# Side-chain replacements in a nanobody against a DUF1540 protein

The target was a DUF1540 domain-containing protein from unclassified *Candidatus* Epulonipiscium.

Target sequence: MPRLICNVDTCGHHYDSLCGLNSIGITGSSATTDSETKCSNFITYAGASNSMTGGSLNLDVQCQAVNCTHNERQKCQADFISIAGINAFTESDTECSGFCPK

Starting nanobody, numbered sequentially: DVQLVESGGGLVQAGGSLGLSCAASGTDSSDDLMGWYRQAPGKQREMVATSASDGTALYADSAKGRFTISRDNAKNTVYLQMNSLKPEDTAVYYCNYIVDLYGYPGRTYWGQGTQVTVSS

Computed backbone of the complex, before any changes:
Amino acid sequence: MPRLICNVDTCGHHYDSLCGLNSIGITGSSATTDSETKCSNFITYAGASNSMTGGSLNLDVQCQAVNCTHNERQKCQADFISIAGINAFTESDTECSGFCPK
Amino acid sequence: DVQLVESGGGLVQAGGSLGLSCAASGTDSSDDLMGWYRQAPGKQREMVATSASDGTALYADSAKGRFTISRDNAKNTVYLQMNSLKPEDTAVYYCNYIVDLYGYPGRTYWGQGTQVTVSS
């Protein structure tokens, strides 16, 4: 499970540079660049507001981006990745900065 | 109880260099992240660079090729060497420490920040 930094502070799952989920999805099966990937769990508001106790440093990352060197059978095997998308409005404004093309 | 103390900020001319350091105390994990973030006036805080304890590093696109993050695990200290500085690098630079503690969700600690000003 990769260590994950989340920079998408507009996401409802974001918690102080971490993601409040234990598992996320990265889409972009045809991606050749990091900007063609996206976090499919992005939401503009989440029920993880006042009742959230924190985020997870290590996450299970399901990844459709098969052209990424870290993708093994649709799971991310990277040691360390980040999700970018400052001021993201939709999931299309997010990206996996750890994407590394084959 | 984790505390972070940043130092090394200041005024520098464009094209110049500056080194930042951040000492962490109260830490007890070997699986942690230390990093540098920055916030310019009117902008969101953004990651500049983050280092794991094994030396693996991530850099924002704006920092690649100009900034280098490093760690001294014995001193629990992270460094950011900034070269070829530009006026747009002007910001308050924050150190952070991210750790996953037994029985708790991951935790993020922030320093008080150090001002870096790059004059044109």
């Amino acid at each position: 499970m990769p260590r994950l930094i989340c920079n998408v502070d507009t996401c409802g799952h974001h918690y102080d540079s971490l993601c409040g989920l234990n598992s996320i999805g990265i889409t972009g099966s045809s991606a050749t660049t990091d900007s063609e990937t996206k976090c499919s769990n992005f939401i503009t508001y989440a029920g993880a507001s006042n009742s959230m106790t924190g985020g997870s440093l290590n996450l299970d990352v399901q990844c459709q981006a098969v052209n990424c060197t870290h993708n093994e059978r649709q799971k991310c095997q990277a040691d360390f990745i980040s999700i970018a998308g400052i001021n993201a409005f939709t999931e299309s404004d997010t990206e996996c900065s750890g994407f590394c093309p084959k | 109880d984790v505390q972070l103390v940043e130092s090394g900020g200041g005024l520098v001319q464009a094209g110049g260099s500056l080194g930042l350091s951040c000492a962490a105390s109260g830490t007890d994990s070997s699986d942690d992240l230390m990093g540098w973030y920055r916030q310019a006036p009117g902008k969101q805080r953004e990651m500049v660079a983050t280092s794991a304890s094994d030396g693996t590093a991530l850099y924002a696109d704006s920092a690649k090729g100009r900034f280098t993050i490093s760690r001294d695990n014995a001193k629990n200290t992270v460094y950011l060497q900034m070269n070829s500085l530009k006026p747009e690098d002007t910001a308050v630079y924050y150190c952070n420490y991210i750790v996953d503690l037994y029985g708790y969700p991951g935790r993020t600690y922030w320093g008080q920040g150090t001002q870096v000003t790059v004059s044109s």

All structures and effects described here are unverified predictions from a structural model.

## Step 1

The starting nanobody received serine in place of Asp54 (CDR2), which grazed target Arg3, and glycine in place of Tyr104 (CDR3), which had no lasting contact. According to the model, binding increased greatly, and this variant became the template for further replacements.

Ser54 hydrogen-bonded to target Asp79, and framework Tyr37 to target Asn7. Removing a negative charge near Asp79 may have helped, although Gly104's share was unknown.

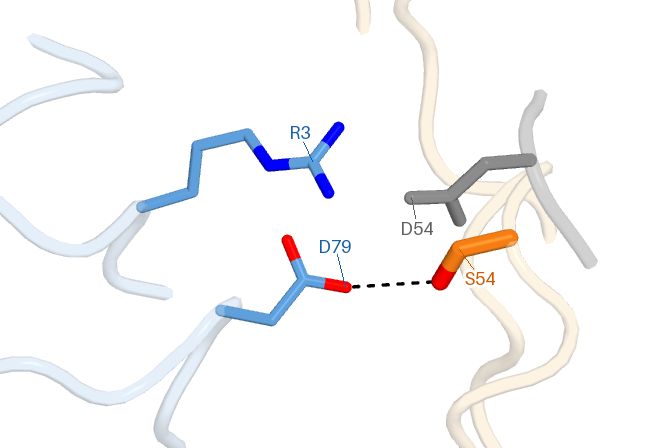
Serine (orange) in place of Asp54 (gray), with target Arg3 and Asp79 (blue). The close-ups each come from a single predicted structure, whose polar contacts are dashed; the text goes by what most predictions agree on, which may be fewer bonds.

## Step 2

Serine went in place of Ala52, which rested against target Phe80, and arginine in place of Pro105, which brushed target Gly55. Binding was expected to be stronger, so the template took both.

Ser52 kept the Phe80 contact and hydrogen-bonded to target Asp79. Arg105 touched little, but binder Gly104 now formed backbone hydrogen bonds with target Leu57 and Asn58. Losing proline's rigid ring perhaps let CDR3 settle.

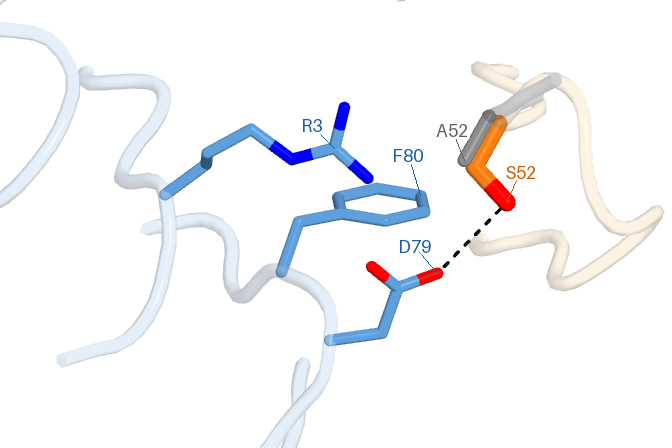
Serine in place of Ala52, with target Arg3, Asp79 and Phe80.

## Step 3

Valine was put in place of Leu33 (CDR1) and serine in place of Thr50 (CDR2). Both old residues touched target Ile5 and Phe80, and Leu33 also reached target Arg3. The predicted outcome was essentially no change, and the template stood.

Both smaller residues left Ile5 but held Phe80, while Val33 gained target Leu57. The extra bulk was apparently dispensable.

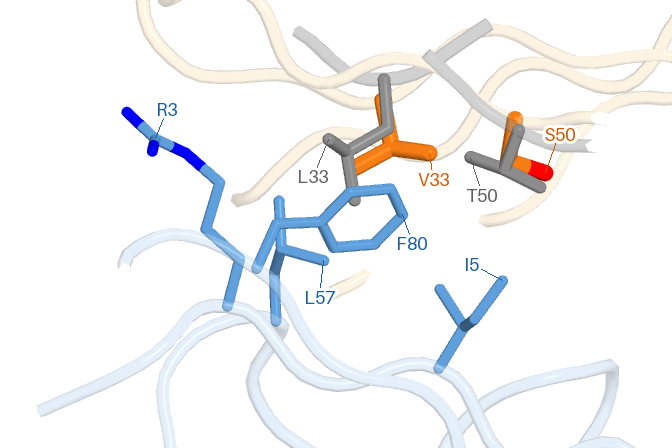
Valine in place of Leu33 and serine in place of Thr50, with target Ile5, Leu57 and Phe80.

## Step 4

Asparagine in place of Asp31, the salt-bridge partner of target Arg3, accompanied aspartate in place of Gly106, whose backbone hydrogen-bonded to that of target Gly55. The computed effect on binding was strongly unfavorable, and both were discarded.

The model could not place this variant reliably. Either the lost charge or a new side chain at a close backbone contact could have been responsible.

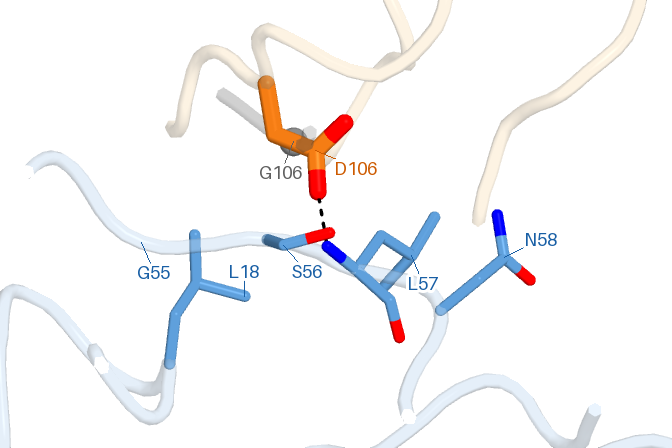
Aspartate in place of Gly106, with target Leu18, Gly55 and Leu57.

## Step 5

Valine in place of Leu33 and serine in place of Thr50 returned, now with leucine in place of Asp100, which touched target Leu57 and hydrogen-bonded to target Asn58. The combination raised predicted affinity and became the template.

Leu100 lay against both target residues. Because the other two replacements had been neutral in step 3, the gain pointed to leucine, probably a better neighbor than a carboxylate for nonpolar Leu57.

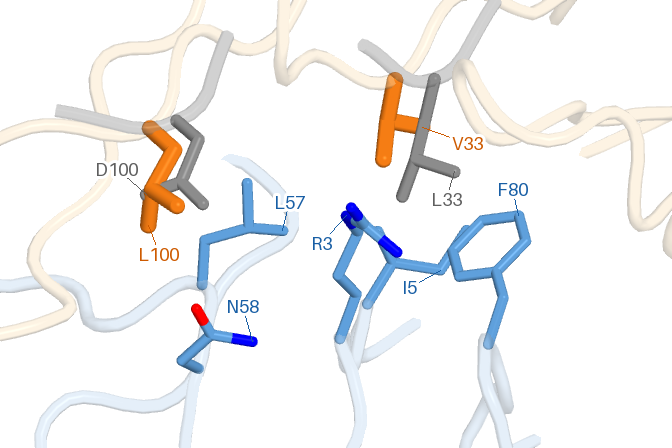
Valine in place of Leu33 and leucine in place of Asp100, with target Leu57, Asn58 and Phe80.

## Step 6

Aspartate went in place of Ser53, which skimmed target Arg3, and valine in place of Gly106, the backbone partner of target Gly55. In the model, binding decreased sharply, so neither was kept.

Asp53 formed a salt bridge with Arg3, and Val106 met target Leu18 and Leu57. However, the Gly55 bond vanished and binder Leu100 lost its contacts, suggesting that valine had displaced CDR3.

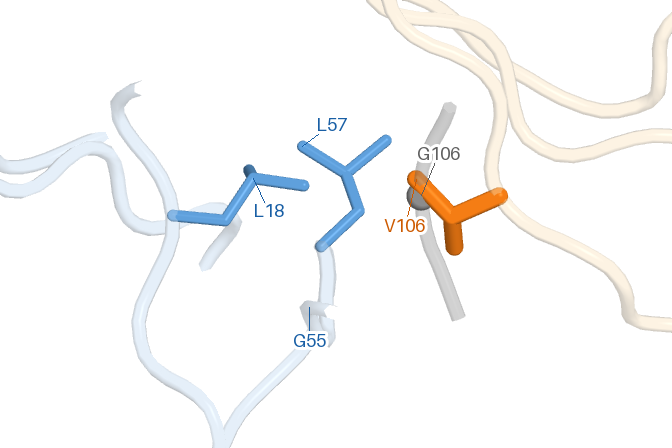
Valine in place of Gly106, with target Leu18, Gly55 and Leu57.

## Step 7

Glycine in place of Ser54, which hydrogen-bonded to target Asp79, was paired with glutamine in place of Asn96, which hardly reached target Ser17. Binding was expected to exceed the template's, and both were carried forward.

The longer Gln96 hydrogen-bonded to Ser17. Gly54 gave up its bond, but binder Ser53 gained one to target Arg3 and the backbone of binder Thr56 gained one to Asp79. Better reach and a more pliable CDR2 may both have contributed.

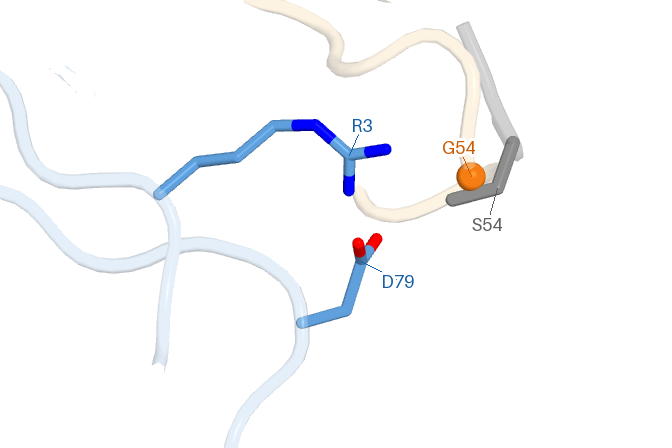
Glycine in place of Ser54, with target Arg3 and Asp79.

## Step 8

Aspartate was put in place of Thr56, which hydrogen-bonded to target Asp79 and touched target Phe80, and leucine in place of Ile98, which contacted target Leu18 and Leu57. The modelled outcome was a large loss, and the template was retained.

Asp56 lost the hydrogen bonds and set one negative charge beside another, a likely penalty. Leu98 kept both partners, although binder Gly104 lost its backbone bonds.

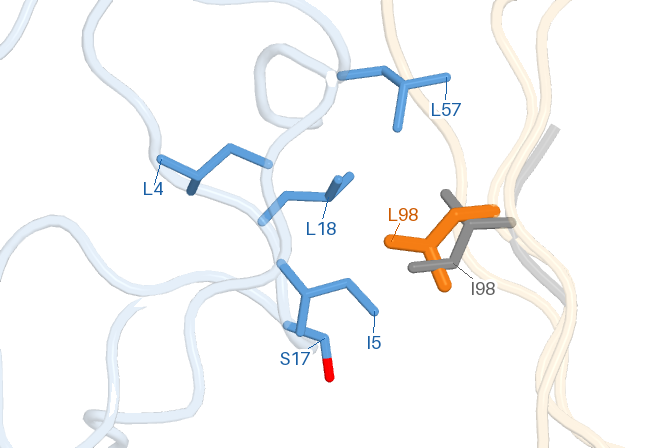
Leucine in place of Ile98, with target Leu18 and Leu57.

## Step 9

Tyrosine went in place of Asp31, paired with target Arg3, and serine in place of Gly54, which lightly touched target Arg3 and Asp79. The predicted effect on binding was negligible, and neither was adopted.

Ser54 regained its Asp79 bond as binder Thr56 lost its backbone one. Tyr31 made no lasting contact, but binder Asp32 took over the salt bridge, which probably cushioned the change.

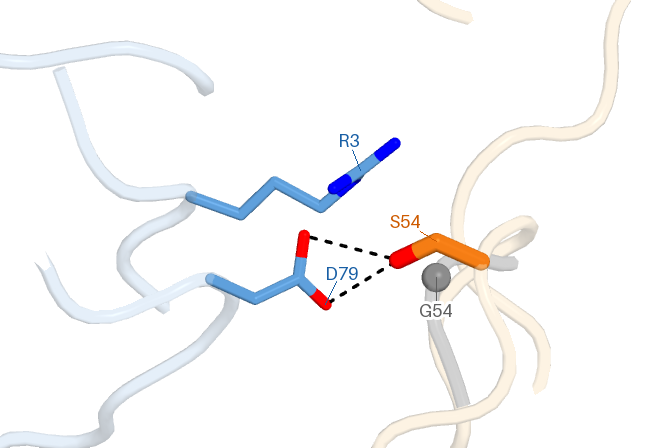
Serine in place of Gly54, with target Arg3 and Asp79.

## Step 10

This step put methionine in place of Ser51, which grazed target Phe80; histidine in place of Leu58, which covered target Phe80, Ile81 and Ser82; and isoleucine in place of Gly106, bonded to target Gly55. Together they greatly lowered predicted affinity and were dropped.

No dependable complex emerged. Polar histidine may have suited the strand poorly, or isoleucine may have crowded CDR3.

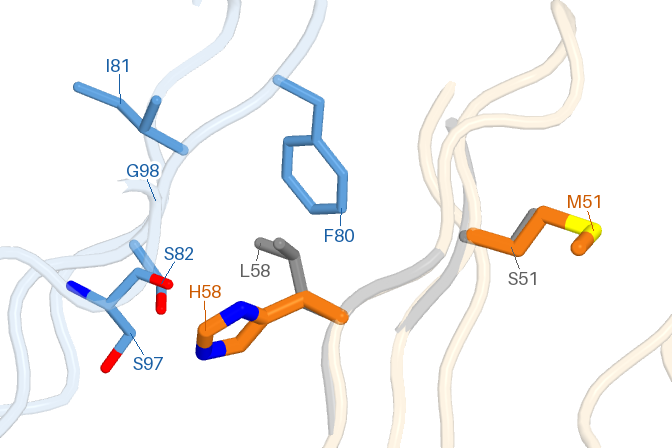
Histidine in place of Leu58 and methionine in place of Ser51, laid onto the template's pose, with target Phe80, Ile81 and Ser82.

## Step 11

Arginine went in place of Ser52, which contacted target Asp79 and Phe80, and histidine in place of Thr108, which hydrogen-bonded to the backbone of target Asp16. According to the model, binding fell steeply, leaving the template unchanged.

The binding geometry was uncertain. Both replacements exchanged a small hydroxyl-bearing side chain for a bulky one that may not have fitted.

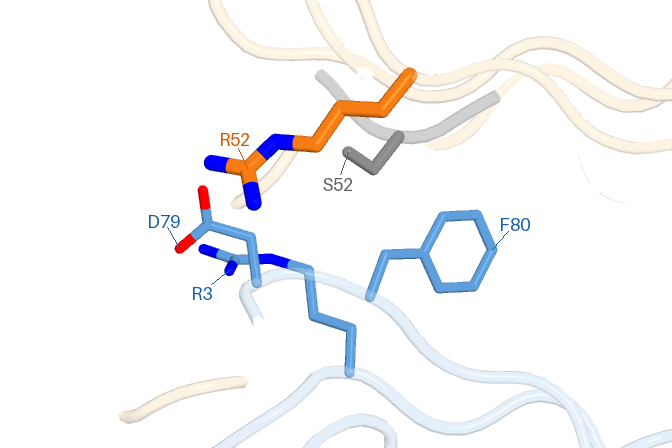
Arginine in place of Ser52, with target Arg3, Asp79 and Phe80.

## Step 12

The template received glycine in place of Ser53, hydrogen-bonded to target Arg3; alanine in place of Gly55, which skimmed target Asp79; and serine in place of Gly106, bonded to the target's own Gly55. Binding was expected to be much weaker, and none was kept.

The nanobody shifted. Ala55 met target Asp79 and Phe80, and Ser106 bonded to the backbone of target Asp16 instead. Binder Ser52 and Thr56 lost hydrogen bonds to Asp79, which the new contacts apparently could not offset.

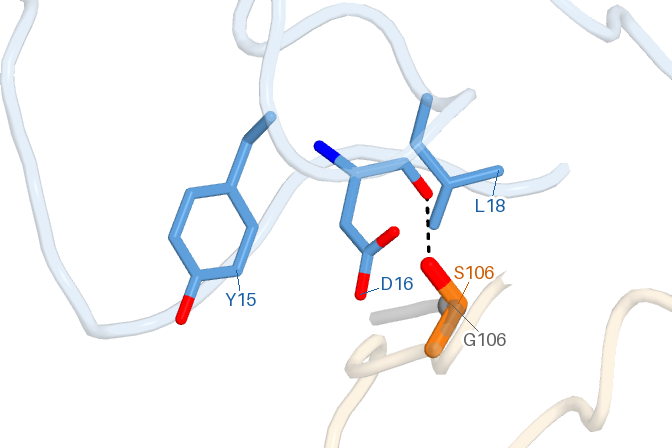
Serine in place of Gly106, with the old binder laid onto the new pose, beside target Asp16 and Leu18.

## Step 13

Isoleucine went in place of Ser50 and glutamate in place of Ser52. Both serines touched target Phe80, and Ser52 hydrogen-bonded to target Asp79. The predicted outcome was a loss, so the template stood.

Ile50 reached target Ile5, and Glu52 formed a salt bridge with target Arg3. Yet binder residues 52, 53 and 56 all lost hydrogen bonds, a network seemingly worth more than the new contacts.

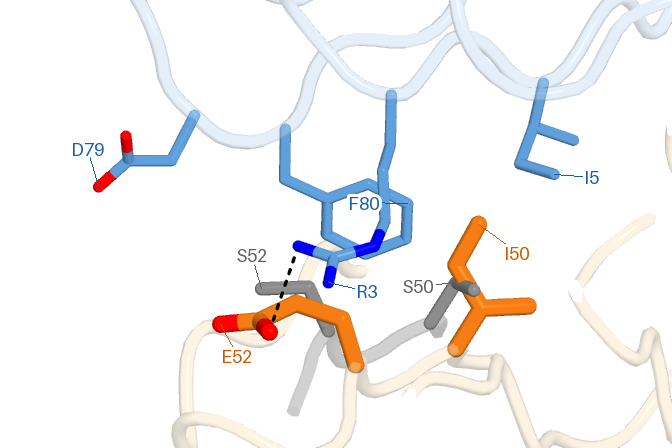
Isoleucine in place of Ser50 and glutamate in place of Ser52, with target Arg3, Ile5, Asp79 and Phe80.

## Step 14

Proline in place of Leu100, which touched target Leu57, accompanied phenylalanine in place of Thr108, bonded to the backbone of target Asp16. The computed effect on binding was strongly unfavorable, and both were discarded.

Each still touched its partner, but Phe108 lacked a hydroxyl for the bond, and proline may have strained the loop. Binder Asp31 also lost its salt bridge, and binder Tyr37 left target Asn7.

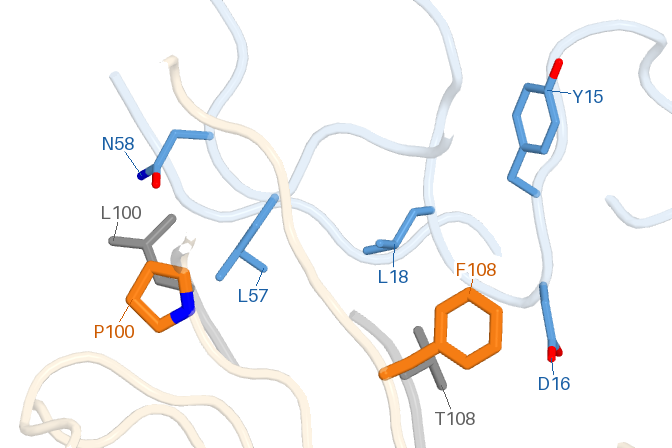
Proline in place of Leu100 and phenylalanine in place of Thr108, with target Asp16 and Leu57.

## Step 15

This step put glutamine in place of Gly54, near target Arg3 and Asp79; tryptophan in place of Ile98, against target Leu18 and Leu57; and threonine in place of Gly104, backbone-bonded to target Leu57 and Asn58. The trio sharply lowered predicted affinity and was dropped.

The model found no convincing arrangement. All three added bulk, so crowding was plausible, but no single cause could be identified.

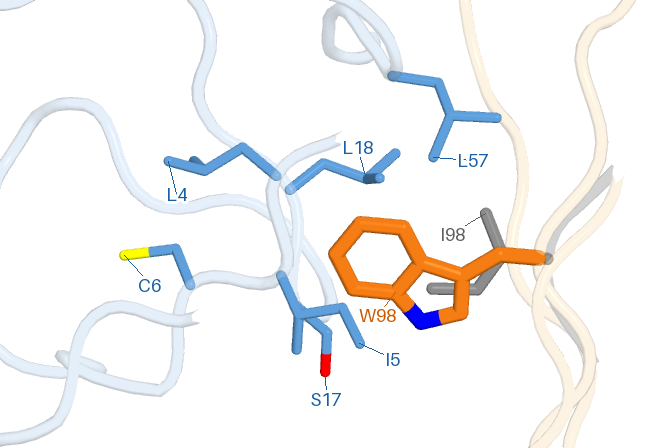
Tryptophan in place of Ile98, with target Ile5, Leu18 and Leu57.

## Step 16

Three starting residues returned: alanine in place of Ser52, bonded to target Asp79; asparagine in place of Gln96, bonded to target Ser17; and tyrosine in place of Gly104, bonded to target Leu57 and Asn58. Modelled binding decreased greatly, and the template was retained.

Tyr104 preserved the backbone bonds and touched target Met1, so its contacts did not explain the decline. Ala52 and Asn96 each lost a hydrogen bond, a more evident cost.

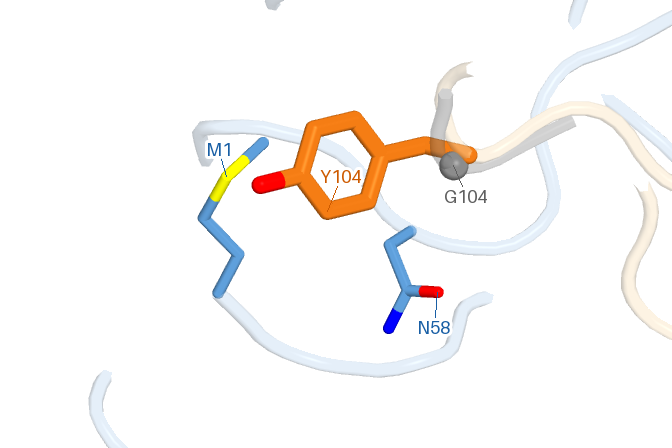
Tyrosine in place of Gly104, with target Met1 and Asn58.

## Step 17

Serine went in place of Thr56, which contacted target Asp79 and Phe80, and methionine in place of Gly106, the partner of target Gly55. Binding was expected to be far weaker than the template's, and neither was adopted.

Ser56 kept its side-chain bond to Asp79 but lost the backbone one. Met106 lost the Gly55 bond and lay against target Leu18 and Leu57, apparently displacing binder Ile98 from both.

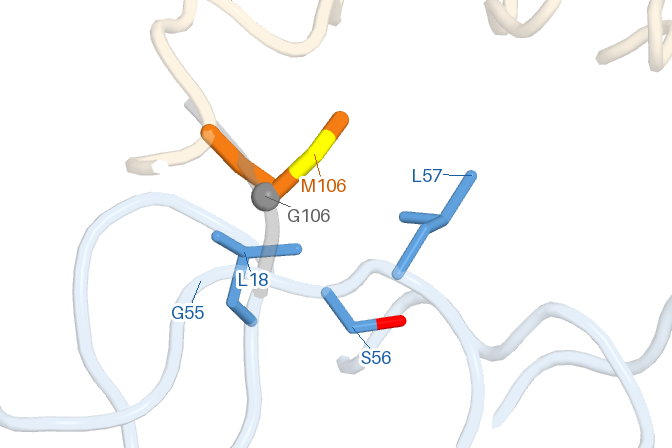
Methionine in place of Gly106, with target Leu18, Gly55 and Leu57.

## What the predictions favor

The best design came from step 7, with a confidently modelled interface and much stronger predicted binding than the starting nanobody.

Final sequence: DVQLVESGGGLVQAGGSLGLSCAASGTDSSDDVMGWYRQAPGKQREMVASSSSGGTALYADSAKGRFTISRDNAKNTVYLQMNSLKPEDTAVYYCQYIVLLYGGRGRTYWGQGTQVTVSS

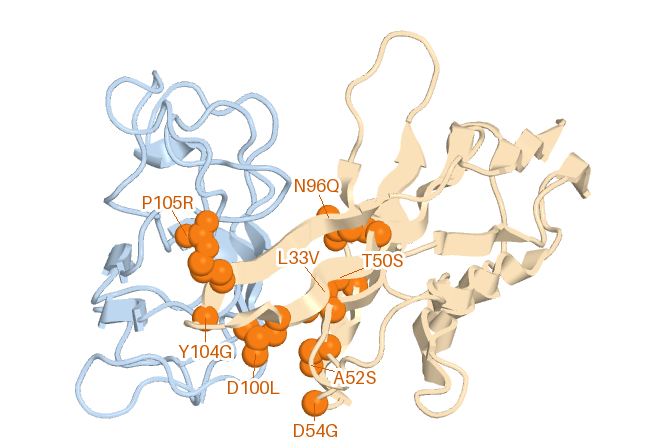
The final complex, with the target pale blue, the binder pale orange and side chains differing from the start as orange spheres.

Around target Asp79 and Phe80, the predictions favored small, uncharged CDR2 residues: Ser52 and Thr56 for hydrogen bonds, and glycine or serine at 54. Binder Leu58 supplied nonpolar packing along the strand. Target Arg3 paired with an acidic CDR1 residue and binder Ser53.

Target Leu18 and Leu57 favored aliphatic partners, supplied by binder Ile98 and Leu100, while the backbones of binder Gly104 and Gly106 bonded to the adjoining target loop. Binder Tyr37, Gln44, Gln96, Thr108 and Trp110 added hydrogen bonds to target Asn7, Asn87, Ser17 and Asp16.

The predictions argued against acidic residues near target Asp79, bulk at binder positions 52 and 108, and any side chain at 106. These replacements always came with others, but every variant lacking Gly106 fared much worse. New contacts, even salt bridges, generally did not compensate for disrupting the existing hydrogen bonds.